The starting design was a nanobody against the Type VII secretion system (Wss) protein YukD from Lewinellaceae. Structures and binding effects alike were computed rather than measured, with mutants judged by a model's score for the interface.

Target sequence: MSDFLNIVVRVMPGGEQLDVELPRFSTGQEILEGLLSENVAPRQTQQGEPLFYELISKTGNVRIEDHKTLHDLGIHDGETILLVPDLVAGSRIDR

Starting design: QVQLVESGGGSVQAGGSLRLSCAASGYTSSIEAMGWFRQAPGKEREGVAALLIKYGIKYYADSVKGRFTVSLDNAKNTVYLQMNSLKPEDTALYYCAAGRNADGIRSDPSYVDYWGQGTQVTVSA

Backbone model:
């Protein structure tokens, strides 16, 4: 069993796809921080309001929680994960 | 200051494999990302693969997905590029790249702080 999963990250709403390997035992928070550190998605609206993101398993249609690993959630090799903006102005969505 | 030394380039037949190595020396604790770019004659330098050291996330260009794997041996400060199922289109000069931060190293050479000298890969039909 590999320590890495081959994942396609789809950046929403534009649909850009990133071919990545993600560590199986990284948490949702670590993956999100790592992806955003590469500036794969804007962190502000055109009006300057903050944008926050969440990760969603496309196959399971389930949120990848900050403290859960890909292993905990049963994410399999070759899966697509969506990087989806939280469009609620001025606050993060409930975790 | 960081110095990068590549090795492992050469000539192979299409369908073959090569493994490139890039040994980092100097102030390597400052490096947050490492990766590989390539440049074919008459083309712009393009990103091939990158690894974010803190997060373990690896990025790949569409053209090499499923064929190339980047990895890091922390004990040796050495990044590798395993290239399988090589095609003539992979013929290029391959450069090791390192950055003091993660921004853009997967695709934008302007974010690279340190370059290797390059190692030639030639894939014949």
């Amino acid at each position: 069993m590999s320590d890495f999963l081959n994942i396609v990250v789809r950046v929403m709403p534009g649909g850009e796809q990133l071919d990545v390997e993600l560590p199986r035992f990284s948490t949702g928070q670590e993956i999100l921080e790592g992806l955003l550190s590469e500036n794969v998605a804007p962190r502000q609206t055109q009006q300057g309001e903050p944008l926050f993101y969440e990760l969603i398993s496309k196959t399971g249609n389930v949120r990848i929680e900050d403290h859960k690993t890909l292993h905990d959630l049963g994410i399999h090799d070759g899966e697509t994960i969506l990087l989806v903006p939280d469009l609620v102005a001025g606050s993060r969505i409930d975790r | 200051q960081v110095q990068l030394v590549e090795s492992g380039g050469g000539s192979v037949q299409a369908g073959g494999s090569l493994r490139l190595s890039c040994a980092a020396s100097g102030y390597t604790s400052s490096i947050e990302a490492m990766g590989w770019f390539r440049q074919a004659p008459g083309k712009e330098r393009e990103g091939v693969a990158a690894l974010l050291i803190k997060y373990g996330i690896k990025y790949y260009a569409d053209s090499v997905k499923g064929r190339f794997t980047v990895s890091l041996d922390n004990a040796k400060n050495t990044v590798y590029l395993q290239m399988n199922s090589l095609k003539p289109e992979d013929t290029a000069l391959y450069y090791c790249a390192a950055g003091r931060n993660a921004d853009g190293i997967r695709s934008d050479p302007s974010y690279v702080d340190y370059w290797g000298q390059g190692t030639q890969v030639t894939v014949s039909a």

Numbering is sequential along each chain, not by an antibody scheme. Residues discussed here belong to the target if numbered up to 40, and to the binder from 52 upward.

The binder's CDR2 lay across a target helix and a neighboring strand. Leu52, Tyr55, Ile57 and Tyr59 supplied packing, while Lys58 and framework Tyr60 paired backbones with the strand at Glu21 and Asp19. Lys58 and Lys65 formed salt bridges to those same acids, and CDR3 gathered around the target's Glu38 and Asn39. Each mutant was built on the incumbent, the best design so far, and compared with it.

## I57L

The CDR2 mutation I57L was strongly disfavored by the calculation. Ile57 had nestled against the target's Leu22, Ile31, Gly34 and Leu35, whereas the mutant could not be placed reliably. Leucine is similarly hydrophobic but branches farther from the backbone, so this patch may be selective for shape.

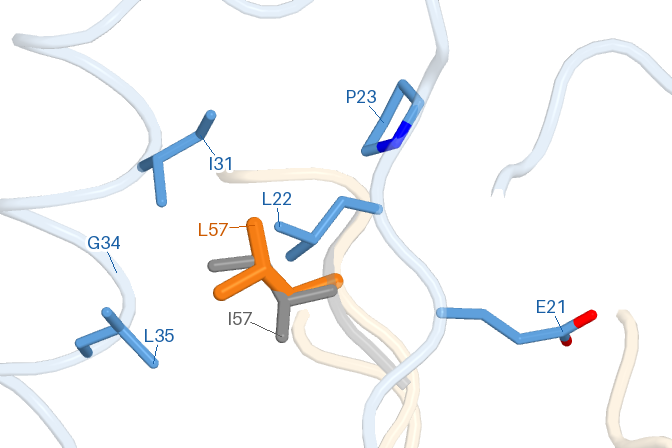
I57L, with the old side chain gray, the new one orange and target residues, including Leu22, Ile31 and Leu35, blue. The close-ups each come from a single predicted structure, whose polar contacts are dashed; the text counts only contacts that most of the models share.

## D103I

D103I, in CDR3, was far inferior by the score. Asp103 had hydrogen-bonded to the target's Asn39, which an isoleucine side chain cannot do, and Ile103 only grazed Glu38. Ile105 gained packing, but Tyr60 lost its hydrogen bonds to the strand, suggesting that the whole binder had shifted.

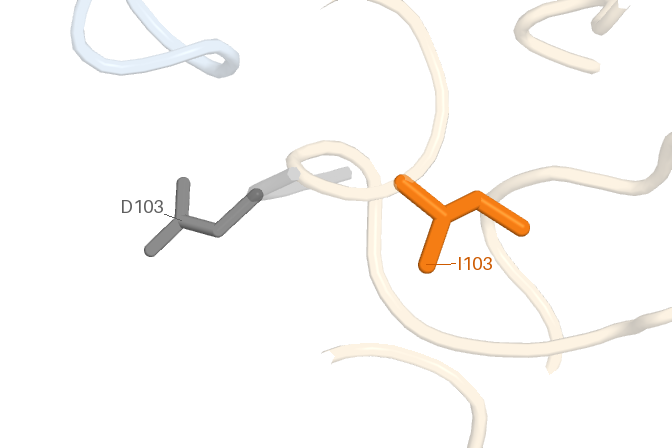
D103I, with the old binder laid onto the new pose and no target residue near enough to draw.

## Y55S

Y55S was expected to hurt badly. The tyrosine ring had covered Glu33 and Gly34 on the target helix; serine instead made a backbone hydrogen bond to Ser26, and Tyr60 lost its backbone pairing. A helical glycine leaves an exposed flat spot that serine was probably too small to cover.

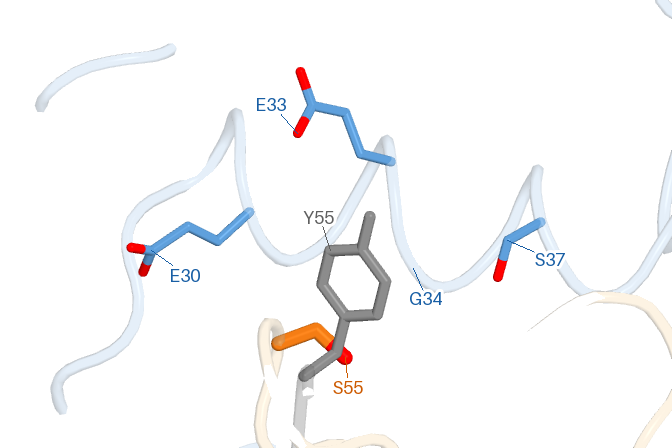
Y55S beside the target's Glu30, Glu33, Gly34 and Ser37.

## Y55N

Another mutation there, Y55N, was computed to be highly unfavorable. Asparagine merely brushed the target's Pro23, Ser26, Glu30 and Gly34, and Ile57 came away from Leu35. A small polar group again seemed a poor substitute for a ring.

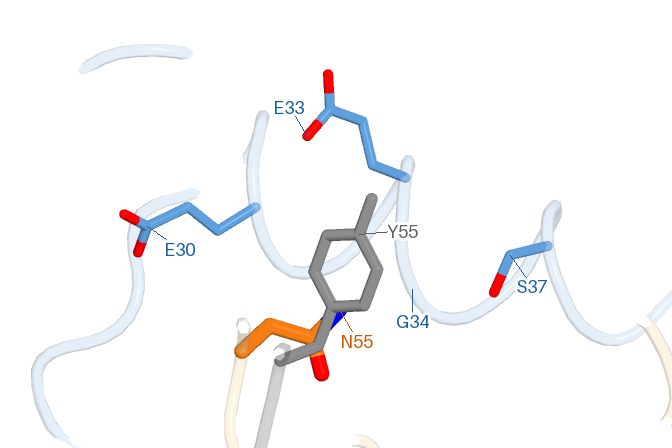
Y55N with target helix residues Glu30, Glu33, Gly34 and Ser37.

## Y55W/A102T

Y55W/A102T was superior by the score and became the incumbent. Trp55 extended the ring's coverage to the target's Glu30 and Ser37. In CDR3, where Ala102 had hardly reached the helix, Thr102 packed against Ser37 and hydrogen-bonded to its side chain and backbone. Arg106 also gained a salt bridge to Glu16. Either mutation, or both, could have produced the gain.

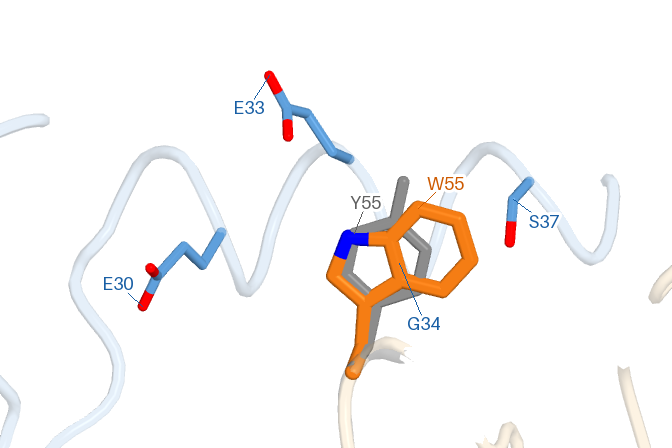
Y55W against the target's Glu30, Glu33, Gly34 and Ser37.

## I105K

The calculation heavily disfavored I105K. The backbone of Ile105 had hydrogen-bonded to the target's Glu38, but Lys105 held no lasting contact, and Leu52 and Tyr59 lost some packing. Since the original bond did not involve the side chain, isoleucine may have helped shape the loop.

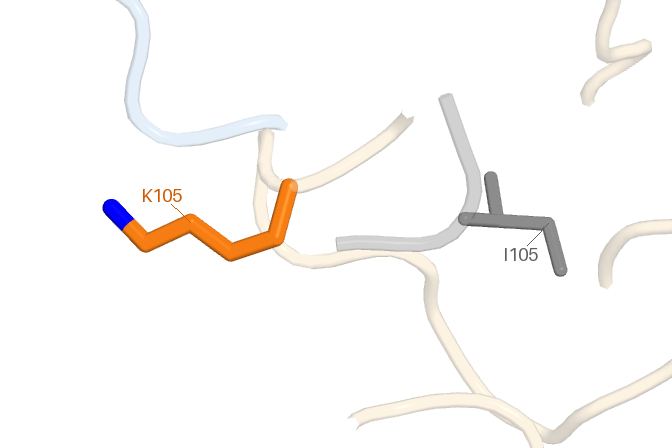
I105K, with the old binder overlaid on the new pose and no target residue within drawing range.

## W55R

W55R was much inferior by the score. Arginine formed a salt bridge with the target's Glu33 but gave up packing on Glu30 and Ser37, while Arg106 lost both its salt bridges. An exposed charge pair apparently could not replace a broad aromatic face.

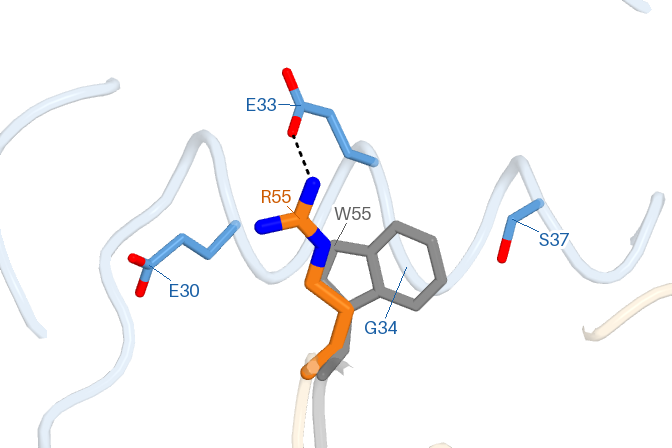
W55R near the target's Glu30, Glu33, Gly34 and Ser37.

## T102V

T102V was computed to be about neutral, and threonine stayed. Valine, similar in shape but lacking the hydroxyl, traded the hydrogen bonds to the target's Ser37 for packing on Ser37 and Glu38. Filling the space may have mattered more than bonding.

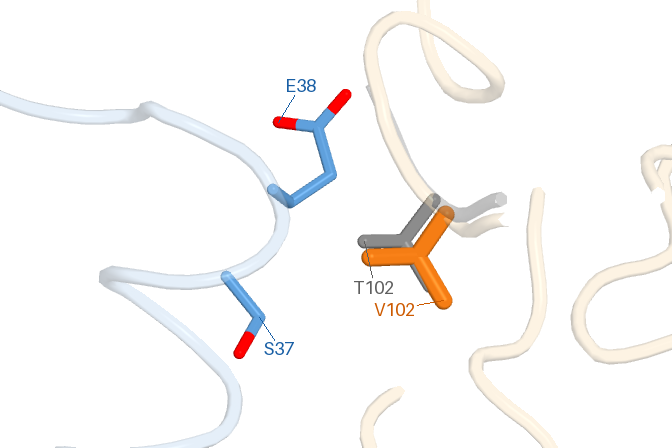
T102V beside the target's Ser37 and Glu38.

## L52R

L52R was expected to hurt considerably. Leucine had rested on the target's Gly34 and Glu38; arginine hydrogen-bonded to the Gly34 backbone and Ser37 and formed a salt bridge with Glu38. However, Thr102 lost a bond to Ser37 and Tyr59 left Val40, so the long charged side chain may have disturbed its neighbors.

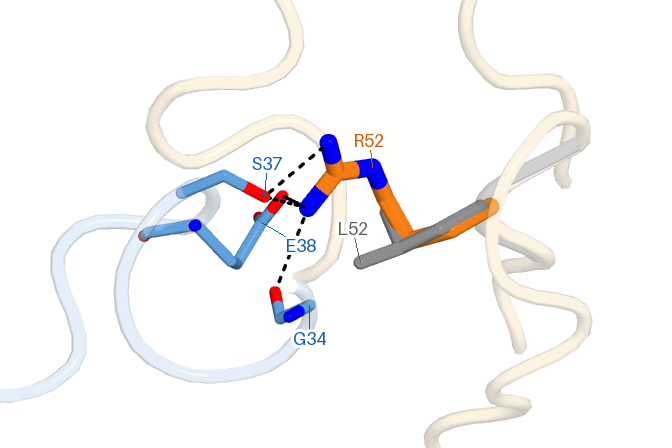
L52R among the target's Gly34, Ser37 and Glu38.

## K58E/D103L

K58E/D103L was computed to be very unfavorable, and no dependable binding arrangement emerged. Lys58 had packed on the target's Phe4 and paired with Glu21, which glutamate would be expected to repel. Leu103 removed the group that bonded to Asn39. Either change could have been responsible.

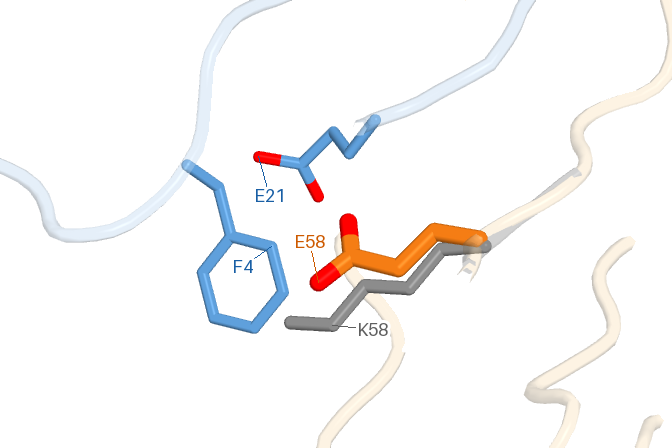
K58E laid onto the earlier design's pose, with the target's Phe4 and Glu21.

## R106W

R106W, in CDR3, was disfavored by the calculation. Tryptophan packed on the target's Leu18 and Glu38 and hydrogen-bonded to the latter, but arginine's salt bridges to Glu16 and Glu38 were gone. A positive charge probably suited this acidic corner better.

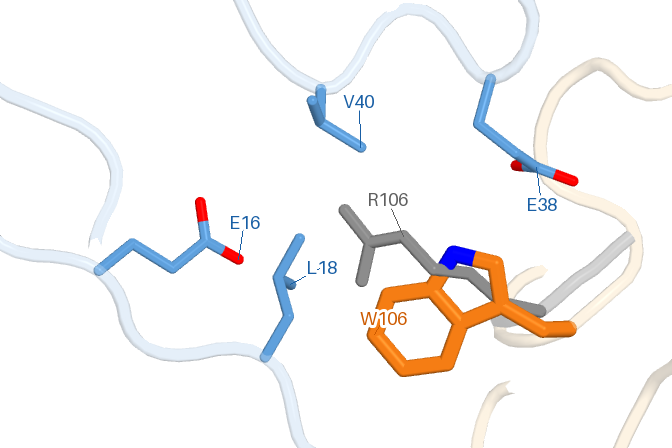
R106W with the target's Glu16, Leu18, Glu38 and Val40.

## G104N

G104N was expected to help and was carried forward. Gly104 had already hydrogen-bonded through its backbone to the target's Glu38; Asn104 kept that bond and added one between the two backbones. Being less flexible than glycine, asparagine may have steadied the loop.

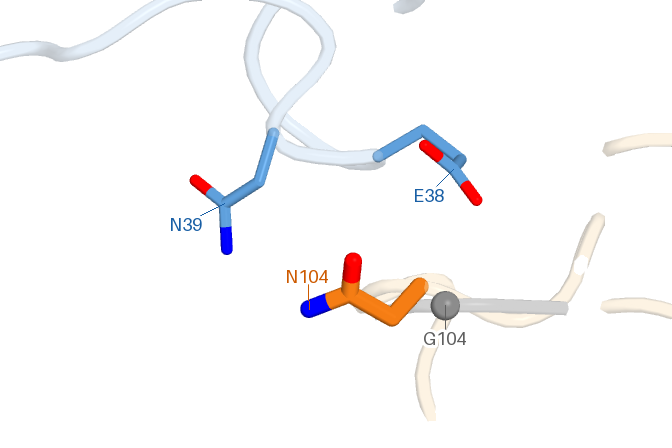
G104N next to the target's Glu38 and Asn39.

## Y59I

The calculation favored Y59I, which joined the incumbent. Tyrosine had touched the target's Val20, Leu35, Glu38 and Val40, while isoleucine kept only Val20. Its own contacts did not explain the gain, but Tyr60 now packed on Asp19 and Arg106 on Val40. A compact, strand-favoring hydrophobic residue perhaps let its neighbors settle closer.

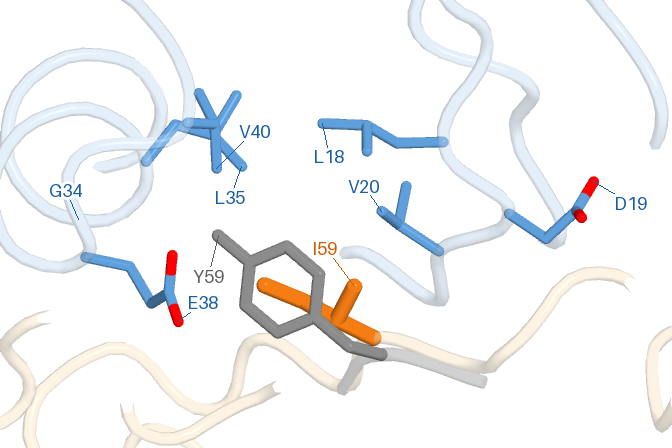
Y59I amid target residues including Val20, Leu35, Glu38 and Val40.

## T102K

By the score, T102K was far inferior. Lysine still leaned on the target's Ser37 but lost threonine's hydrogen bonds, and Asp103 and Asn104 lost bonds to Asn39 and the Glu38 backbone. Since valine had been tolerated, lysine's length or charge was the likelier problem.

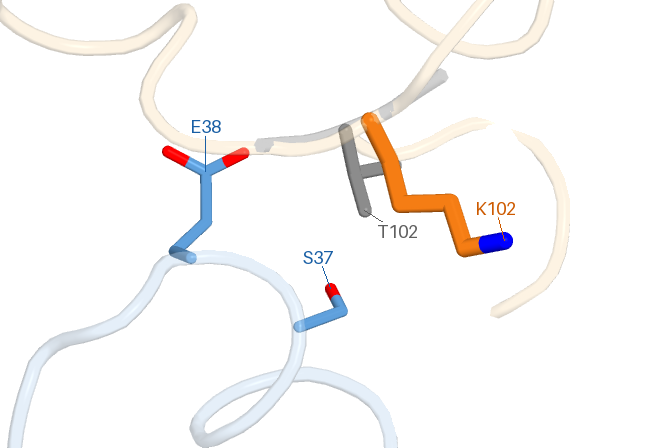
T102K by the target's Ser37 and Glu38.

## L52S/R106H

L52S/R106H was strongly disfavored by the calculation. Serine scarcely reached the target's Glu38, on which leucine had packed. His106 hydrogen-bonded to Glu38 but lacked arginine's salt bridge and Val40 contact, and Ile105 lost its backbone bond. The two mutations' effects could not be separated.

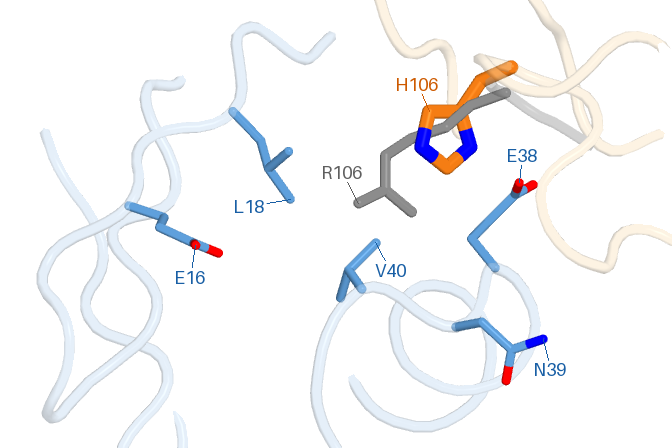
R106H near the target's Glu16, Glu38 and Val40.

## W55Y/R106T

W55Y/R106T was expected to hurt severely. Tyrosine covered only the target's Glu33 and Gly34, losing tryptophan's wider packing and the hydrogen bond it had by then made to the Glu30 backbone. Thr106 hydrogen-bonded to Glu38 without a salt bridge. Both changes plausibly contributed, but neither was made alone.

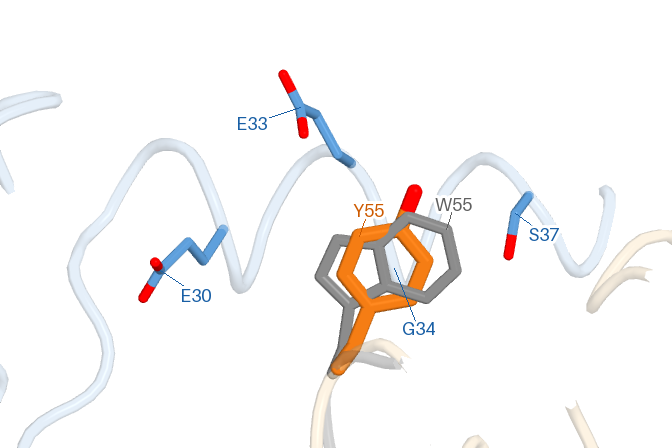
W55Y over the target's Glu30, Glu33, Gly34 and Ser37.

## T102A

The reversion T102A was computed to be unfavorable. Alanine lost the packing and hydrogen bonds at the target's Ser37, with no losses elsewhere. This isolated a contribution from Thr102 and, together with the valine and lysine mutants, suggested a preference for a small branched side chain.

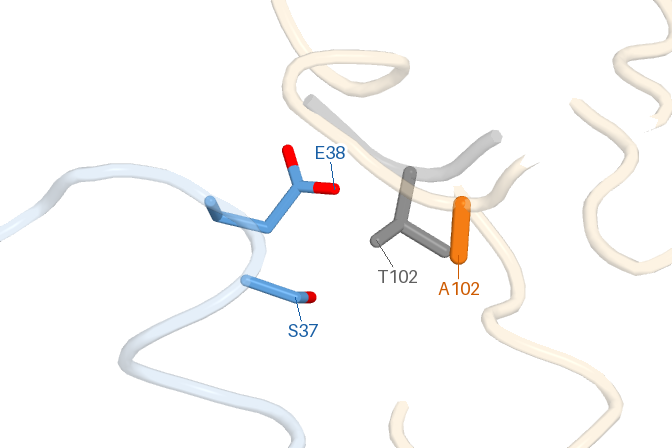
T102A opposite the target's Ser37 and Glu38.

## I59E

I59E was inferior by the score. Glutamate still touched the target's Val20 but brought a negative charge close to Glu38, and Ile105 and Arg106 lost their backbone bonds to that residue. Repulsion probably unsettled the CDR3 contacts.

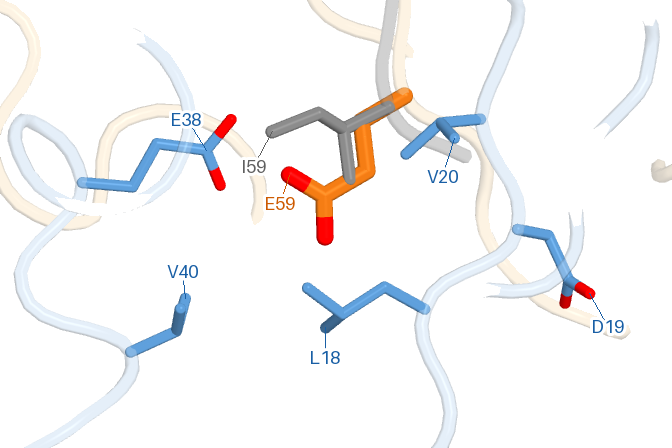
I59E with target residues including Val20 and Glu38.

## The resulting design

The best design carried Y55W/Y59I/A102T/G104N. It was far superior to the start by the score, and its interface was predicted with confidence.

Final design: QVQLVESGGGSVQAGGSLRLSCAASGYTSSIEAMGWFRQAPGKEREGVAALLIKWGIKIYADSVKGRFTVSLDNAKNTVYLQMNSLKPEDTALYYCAAGRNTDNIRSDPSYVDYWGQGTQVTVSA

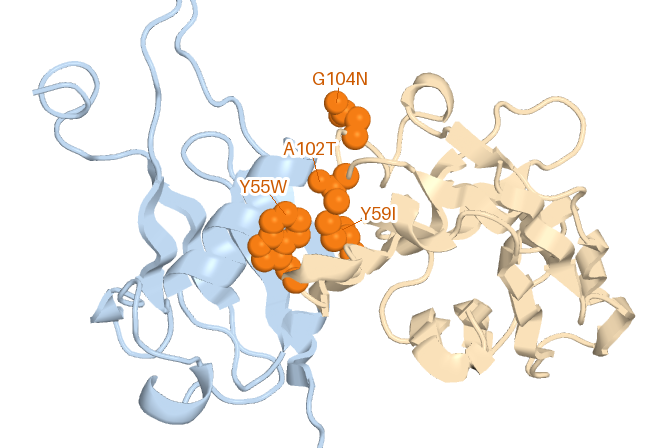
The final complex, with the target pale blue, the binder pale orange and side chains that differ from the start as orange spheres.

Against this target, the predictions favored a broad aromatic at binder position 55, covering the helix around Gly34, and isoleucine at 57 in the adjacent hydrophobic patch. Compact hydrophobic residues suited 52 and 59. Along the target strand, the best design retained the backbone pairing of Lys58 and Tyr60 and the salt bridges of Lys58 and Lys65. In CDR3, the predictions favored threonine or valine at 102 against Ser37, Asp103 bonding to Asn39, Asn104 and Ile105 presenting their backbones to Glu38, and a positively charged Arg106.

The changes to avoid were small polar residues at 55, leucine at 57, a hydrophobic replacement for Asp103 and an acid at 59. Although the target surface was acidic, added positive charge at 52, 55, 102 or 105 was strongly disfavored, even where it formed a new salt bridge.